# Side-chain replacements in a minibinder against a cyanobacterial 2Fe-2S protein

The target is a 2Fe-2S iron-sulfur cluster-binding protein from Cyanophyceae.

Target sequence: MSVNIKFVLPSGETFLLSGEEGESLLQLKQSYPSELNDLECACEGSLACSTCHVIVDKIHYPMTGEISDEENDMLDLAPKVTATSRLGCQVKLTKQLEGAIFTIPSNNRNTSLSSR

Starting binder sequence: SEKVRIENRILKFLLYLIYEGKISVEEAIRLMREFLELYADIFSKKEREEITERNAKAFEMMRKVLEREQ

Here is the predicted structure of the unmutated complex.
Amino acid sequence: MSVNIKFVLPSGETFLLSGEEGESLLQLKQSYPSELNDLECACEGSLACSTCHVIVDKIHYPMTGEISDEENDMLDLAPKVTATSRLGCQVKLTKQLEGAIFTIPSNNRNTSLSSR
Amino acid sequence: SEKVRIENRILKFLLYLIYEGKISVEEAIRLMREFLELYADIFSKKEREEITERNAKAFEMMRKVLEREQ
């Protein structure tokens, strides 16, 4: 079933996008490459970079699922990490995330790779 | 879908209360159990236990958010 979510870009521009339950935000970026161009996802979900970094709204953050130690380690290296930061490749859409807001942090240097 | 909507409304309300500092994680777990009991005609006892257990993890994640913001 589809899930509607909102992305806030570094420019301040917003997009209301529709994804399917079970899709990660990486897969969503692949469906909306122009809209989500600022969500780089350089390591394609391998947890070898932080370029899929998103900031989740505080109420929906606990609904995004558990965070593995590997993701936490990568987030510790991410620029502009917040208390509700996730790596988007690890976040799968569920019905609980209907209406969630994901903010893409502004121009951050990737600690594993050159900034885009 | 009705079950998911009821659970989600209870969960969001309790997460809000934790975030505002009005209840502890332990209080949220107890309240989740109590709210689900009001819906015992919809949720089996097994379902209520499973919902409470998995949402306890969400409550703990909110506690960690508050700790990181300190």
């Amino acid at each position: 079933m589809s899930v509607n979510i909102k992305f806030v870009l570094p420019s301040g521009e917003t997009f209301l996008l529709s994804g399917e339950e079970g899709e990660s935000l990486l897969q969503l970026k692949q469906s909306y490459p122009s809209e989500l161009n600022d969500l780089e996802c350089a390591c394609e979900g391998s947890l070898a970079c932080s370029t899929c970094h998103v900031i989740v709204d505080k109420i929906h953050y606990p609904m995004t699922g558990e965070i593995s130690d590997e993701e936490n380690d990568m987030l510790d290296l991410a620029p502009k990490v917040t208390a509700t930061s996730r790596l988007g490749c690890q976040v799968k859409l569920t019905k609980q995330l209907e209406g969630a807001i994901f903010t893409i942090p502004s121009n951050n240097r990737n600690t594993s790779l050159s900034s885009r | 879908s009705e079950k998911v909507r009821i659970e989600n409304r209870i969960l969001k309300f309790l997460l809000y209360l934790i975030y505002e500092g009005k209840i502890s994680v332990e209080e949220a777990i107890r309240l989740m159990r109590e709210f689900l009991e009001l819906y015992a005609d919809i949720f089996s006892k097994k379902e209520r236990e499973e919902i409470t257990e998995r949402n306890a993890k969400a409550f703990e994640m909110m506690r960690k958010v508050l700790e990181r913001e300190q």

All structures and binding changes here are computer predictions, not laboratory measurements.

1. The starting binder is the first template, the design that a mutant is built on and compared with. K57Y replaces a lysine in the binder's third helix that forms a salt bridge with the target's E66. The mutant ranks about the same, so the template stays. The tyrosine rests against E66, which suggests that the charge pair is dispensable or that the ring makes up for it.

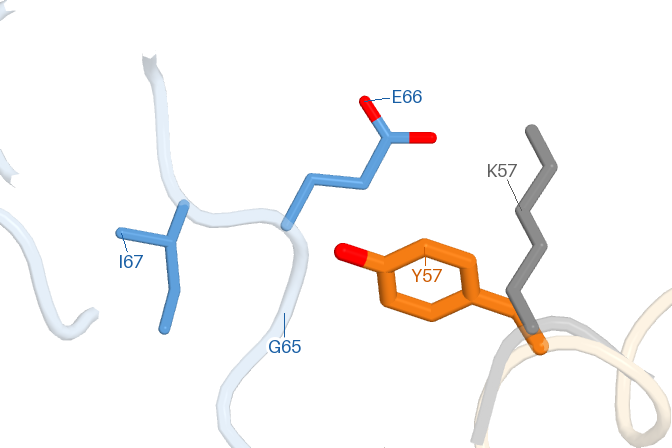
K57Y beside the target's G65, E66 and I67, with the old side chain in gray, the new one in orange and target residues in blue. Here and below, any dashes link polar atoms that lie close in one sampled model; a bond that most other predictions lack is treated as absent in the text.

2. N8R/K12N/M62I/E69S alters the first and third helices. In the template, N8 touches the target's Q96, and K12 lies along its I59, H60 and M63, hydrogen bonding to H60. The binder's M62 meets target P62, while E69 pairs with target K58 and touches A83. Predicted affinity decreases, and the mutant is dropped. It has no reliable docked position, so the loss cannot be traced to any one replacement.

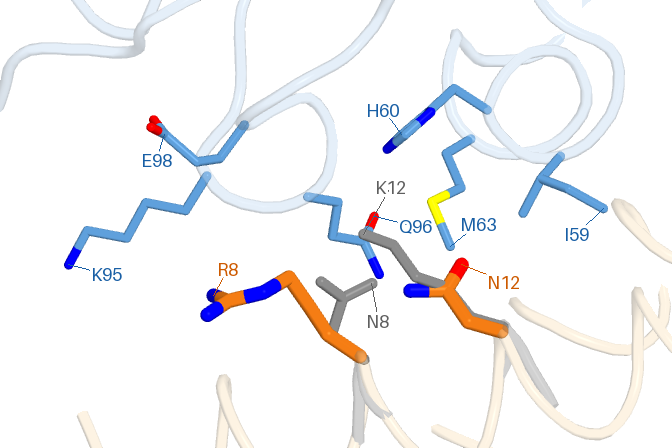
N8R and K12N overlaid on the template's pose, near the target's I59, H60, M63 and Q96.

3. E7Q/E69F removes two acidic side chains from the binder. E7 only grazes the target's Q96, whereas E69 makes the salt bridge to its K58. This is a poorer predicted binder, and the template stands. Its placement is uncertain. Like the previous mutant it gives up E69, so the lost charge pair is a plausible cause, though neither mutant tests that alone.

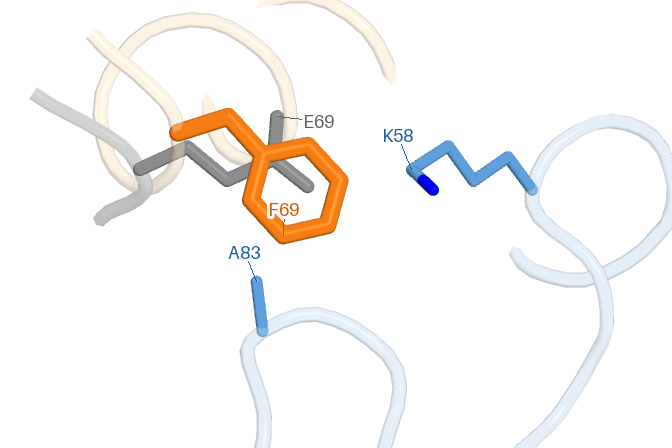
E69F with the target's K58 and A83.

4. A58P changes a small residue in the third helix that sits against the target's P62. The mutant ranks better and becomes the template. The new proline touches the same partner, so the contacts do little to explain the gain. Proline often strains a helix, but here its compact, nonpolar ring may fit the target's proline more closely than alanine does.

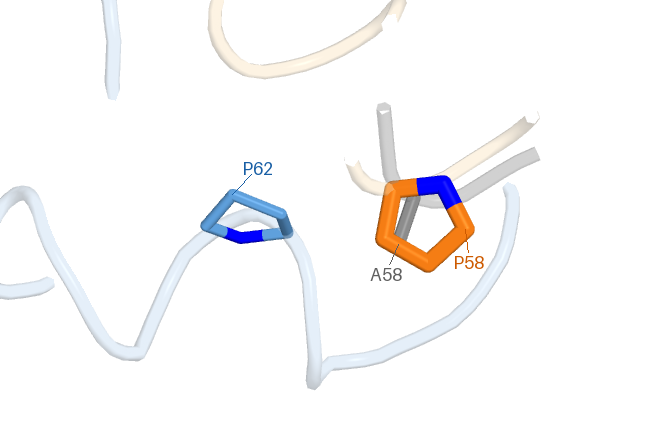
A58P next to the target's P62.

5. Y19R replaces a first-helix tyrosine that leans on the target's K58. Predicted affinity decreases sharply, and Y19 is kept. The mutant cannot be placed on the target with confidence. An aromatic ring can lie along the hydrocarbon stem of a lysine, whereas arginine probably offers a worse surface and brings a positive charge close to another.

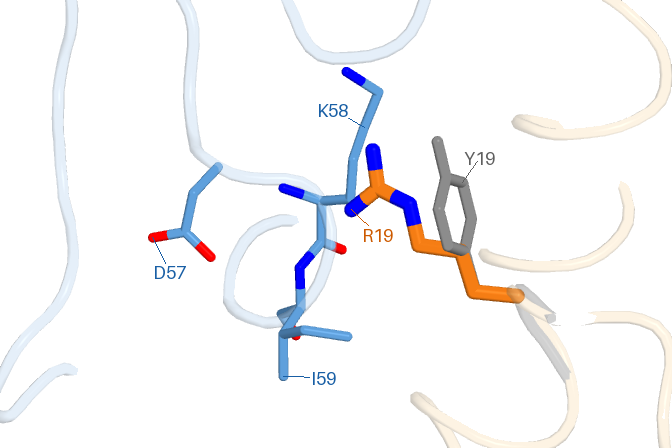
Y19R overlaid on the template's pose, with the target's D57, K58 and I59.

6. Y19K/P58L/M62F/V65I changes that tyrosine along with part of the third helix. The binder's P58 touches the target's P62, M62 touches its I59 and P62, and V65 touches its Y61 and T84. The mutant ranks far worse and is discarded. No dependable complex emerges. A positive charge at position 19 may again be harmful, and the three bulkier nonpolar residues could also crowd the interface.

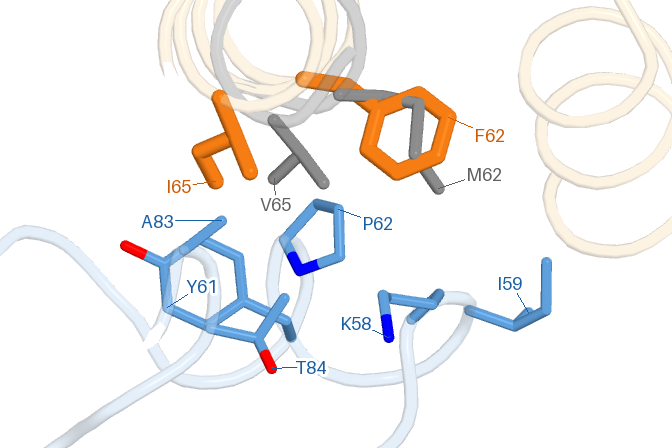
V65I and M62F overlaid on the template's pose, among the target's I59, Y61, P62 and T84.

7. In S1K/L15I/M61A/E69Q, the binder's S1 has no lasting contact to lose. L15 rests on the target's P62 and M63, M61 covers its Y61 and P62, and E69 pairs with its K58. The result is a much poorer predicted binder, leaving the template in place. The binding mode is unresolved. Reshaping the leucine, shortening the methionine and neutralizing the glutamate could each contribute.

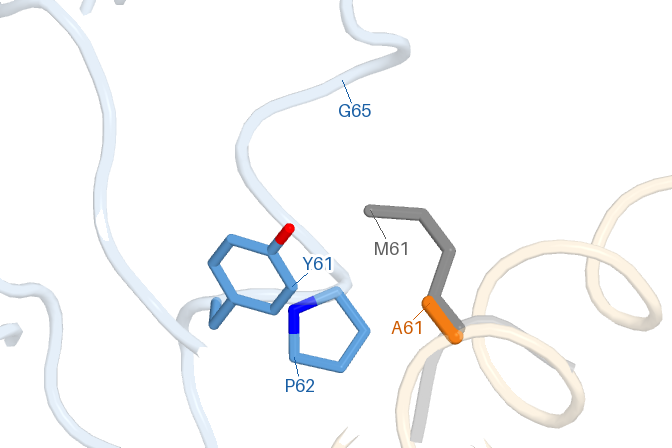
M61A overlaid on the template's pose, facing the target's Y61, P62 and G65.

8. Y19F removes only the hydroxyl from the binder's ring beside target K58. It ranks worse and is not carried forward. Phenylalanine still touches K58 and also reaches the target's I59, so lost contacts do not explain the result. The milder penalty than with arginine suggests that the ring does much of the work, with the hydroxyl adding something more.

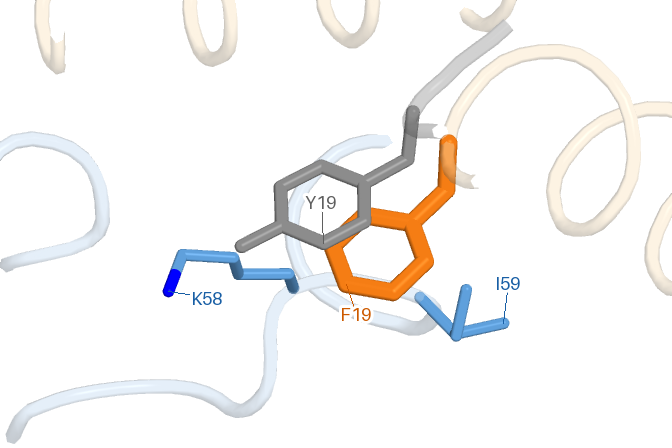
Y19F beside the target's K58 and I59.

9. I29T/K46E/P58N/M61N pairs two replacements away from the interface with two inside it. The binder's P58 lies against the target's P62, and M61 against its Y61 and P62. Predicted affinity decreases greatly, so the template is unchanged. N58 touches the target's P62 and M63, while N61 hydrogen bonds to the P62 backbone and leaves Y61. The binder's N8 and K12 also gain hydrogen bonds, to the backbone of target K95 and E98 respectively. These added bonds do not rescue the mutant. Losing the proline may be costly, but that replacement is not isolated.

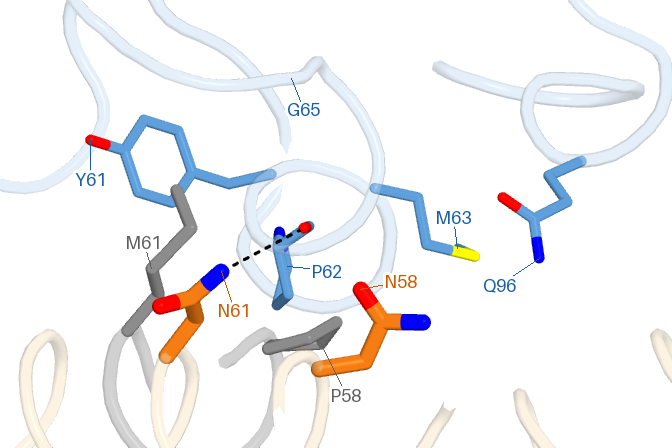
M61N and P58N with the target's Y61, P62 and M63.

10. L15M/Y19F/P58R/M61L changes the binder's L15, P58 and M61, which all touch the target's P62, and the tyrosine beside its K58. This mutant ranks far worse and is set aside. Its position on the target is unreliable. Y19F is already unfavorable alone, and the further loss may come from disturbing the nonpolar fit around P62, for instance with a long, charged arginine.

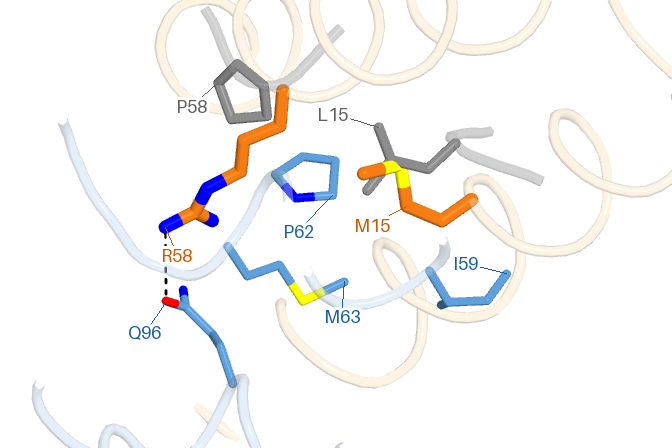
L15M and P58R overlaid on the template's pose, near the target's I59, P62, M63 and Q96.

11. L66I/R68Y acts near the end of the third helix. L66 makes no persistent target contact, while R68 hydrogen bonds to the target's Y61 and to the backbone of A83, a residue it also rests against. The mutant is a better predicted binder and takes over as the template. I66 stays off the interface, Y68 lies against the target's T82 and A83, and the binder's V65 now reaches A83 too. Ring contact may compensate for the lost hydrogen bonds, though the gain belongs to the two replacements together.

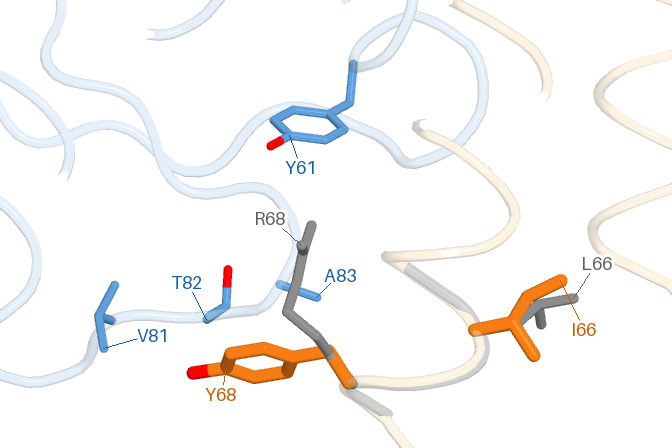
R68Y and L66I with the target's Y61, T82 and A83.

12. K12I/P58N/M61N/Y68R removes the lysine that hydrogen bonds to the target's H60 and runs along its I59 and M63. It also replaces the binder's P58 and M61, both against target P62, and takes the tyrosine away from target T82 and A83. Predicted affinity decreases steeply, and the template is retained. No trustworthy arrangement is found. Isoleucine cannot make the side-chain hydrogen bond to H60, and the P58N/M61N pair recurs from mutant 9, so either may be involved.

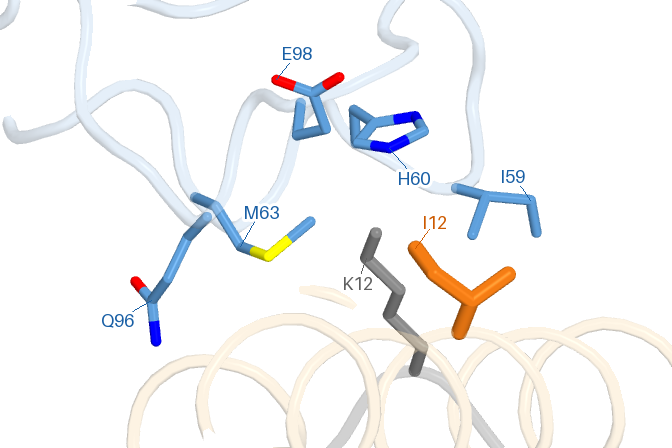
K12I near the target's I59, H60 and M63.

13. L11T/K12E changes neighbors in the first helix. L11 touches the target's M63, and K12 contacts its I59, H60 and M63. The mutant ranks better and is the new template. T11 only brushes the target's M63 and Q96, while E12 keeps the I59 contact and the hydrogen bond to H60. The binder's N8 trades a hydrogen bond to target Q96 for one to the K95 backbone, L15 gains target I59, and V65 loses target A83. Position 12 evidently accepts either charge, and the shorter side chains may let the helix settle more favorably.

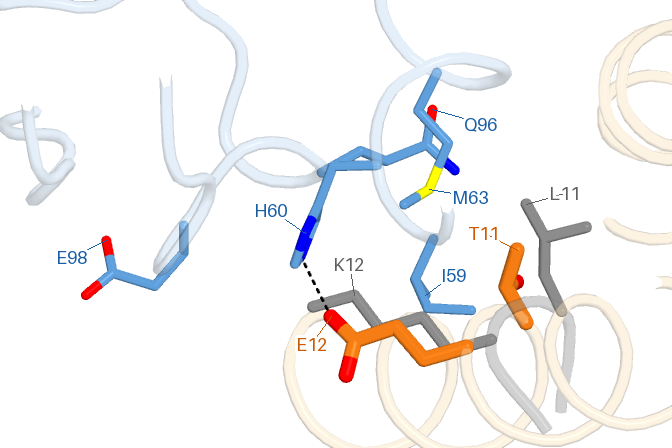
K12E and L11T with the target's I59, H60, M63 and Q96.

14. V4D/Y68R replaces a valine touching the target's K95 and the tyrosine against its T82 and A83. Predicted affinity is essentially unchanged, and neither replacement is adopted here. D4 touches K95 without forming a salt bridge, and R68 recovers its hydrogen bonds to target Y61 and the A83 backbone. The binder's R54 also comes near K95, where repulsion between like charges could offset any benefit.

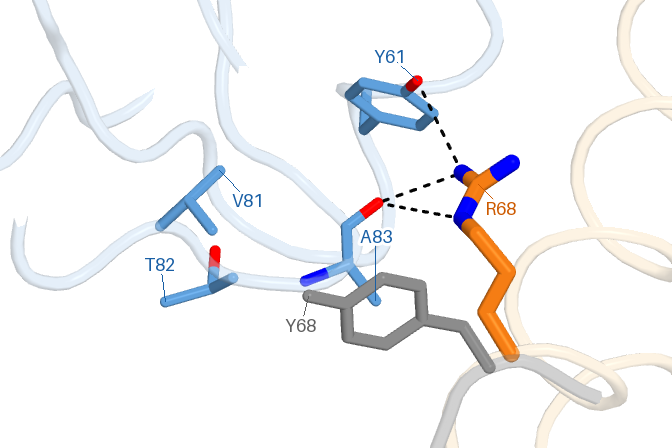
Y68R with the target's Y61, T82 and A83.

15. N8Q/L15A lengthens the asparagine bonded to the target's K95 backbone and trims the leucine touching its I59, P62 and M63. This is a far poorer predicted binder, so the template holds. Q8 bonds to the backbone of target E98 instead, and A15 reaches only I59. The binder's M62 loses target I59, while T11 settles on target M63 and Y19 hydrogen bonds to the K58 backbone. A gap in the nonpolar center is a likely cause, although the shifted bond at position 8 may also matter.

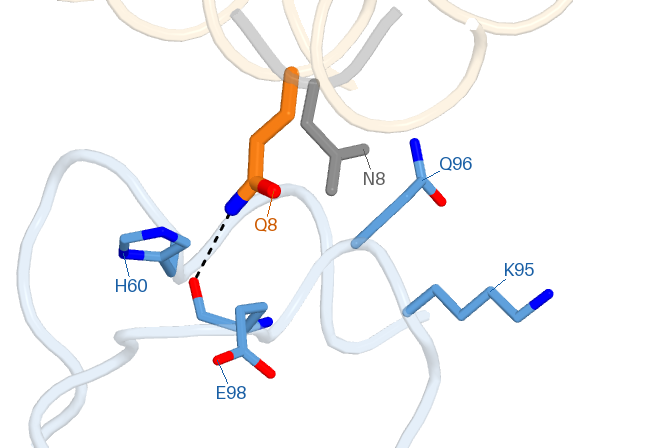
N8Q near the target's H60, K95, Q96 and E98.

16. V4D/R9A/M61N/Y68R repeats mutant 14, replacing the residues beside target K95 and target T82 and A83, and adds two replacements. The binder's R9 has no regular target contact, and M61 lies on the target's Y61 and P62. Predicted affinity increases, and this mutant becomes the template. D4 now forms a salt bridge with K95, N61 touches P62 and hydrogen bonds to its backbone, and R68 again bonds to Y61 and the A83 backbone. Comparison with mutant 14 points to R9A, M61N or both, at least in this setting. It also shows that N61, present in mutants 9 and 12, is tolerated in a design that keeps P58.

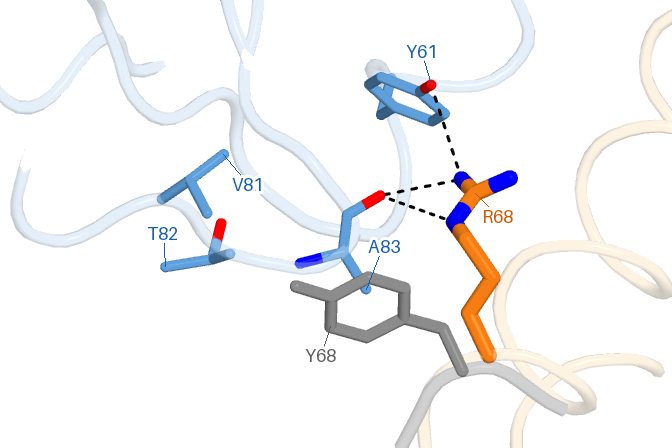
Y68R beside the target's Y61, V81, T82 and A83.

17. Y39F/K45E changes residues in the binder's second and third helices, neither in sustained contact with the target. The mutant ranks level with the template, which is kept. The new side chains also stay off the interface, which probably explains the lack of effect.

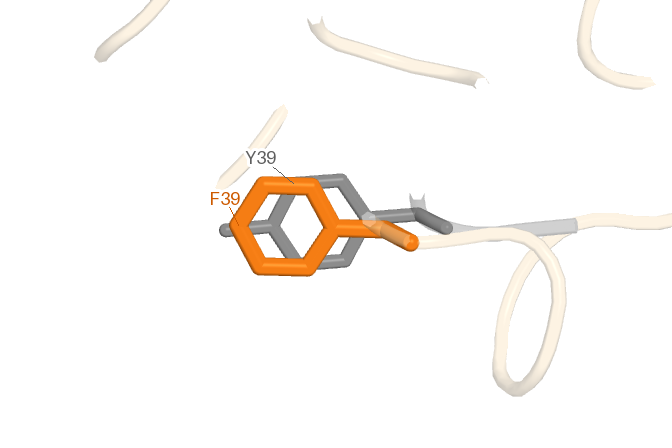
Y39F, with no target residue close enough to be drawn.

The best design overall is mutant 16, which differs from the start by V4D/R9A/L11T/K12E/A58P/M61N/L66I. It ranks far better than the starting binder, and its interface is predicted with confidence.

Final binder sequence: SEKDRIENAITEFLLYLIYEGKISVEEAIRLMREFLELYADIFSKKEREEITERNAKPFENMRKVIEREQ

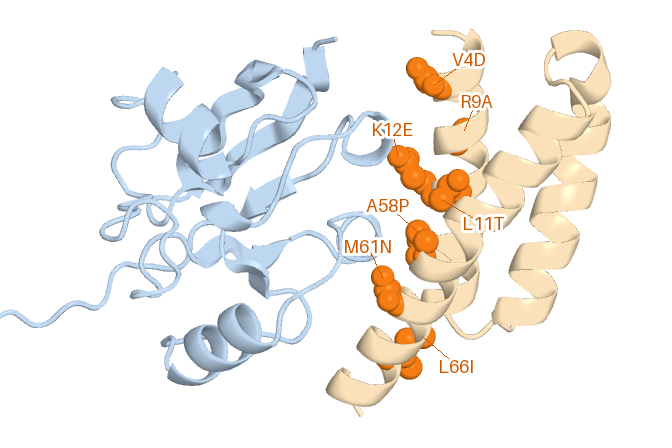
The final complex, with the target in pale blue, the binder in pale orange and the side chains that differ from the start as orange spheres.

The predictions favor a binder whose first and third helices cover the target's I59, P62 and M63 with closely fitting nonpolar side chains: leucine at position 15, proline at 58 and methionine at 62. The binder's Y16 adds contact with target I59, and V65 meets target Y61 and T84. Beside the target's K58, tyrosine at position 19 is preferred to both phenylalanine and arginine. P58 and Y19 have the most direct support, since each is tested by a single replacement.

Around this center, the favored design uses polar side chains matched to specific partners. The binder's D4 and E69 form salt bridges with the target's K95 and K58. Its N8 hydrogen bonds to the target's K95 backbone, E12 to H60, N55 to Q96 and N61 to the P62 backbone. Position 68 accommodates either arginine, bonded to target Y61 and A83, or tyrosine, resting on target T82 and A83.

The predictions argue against a positive charge at position 19 and, less directly, against giving up L15, P58 or E69, each of which is replaced only in combinations that rank worse. Extra hydrogen bonds alone are no assurance of a better predicted binder.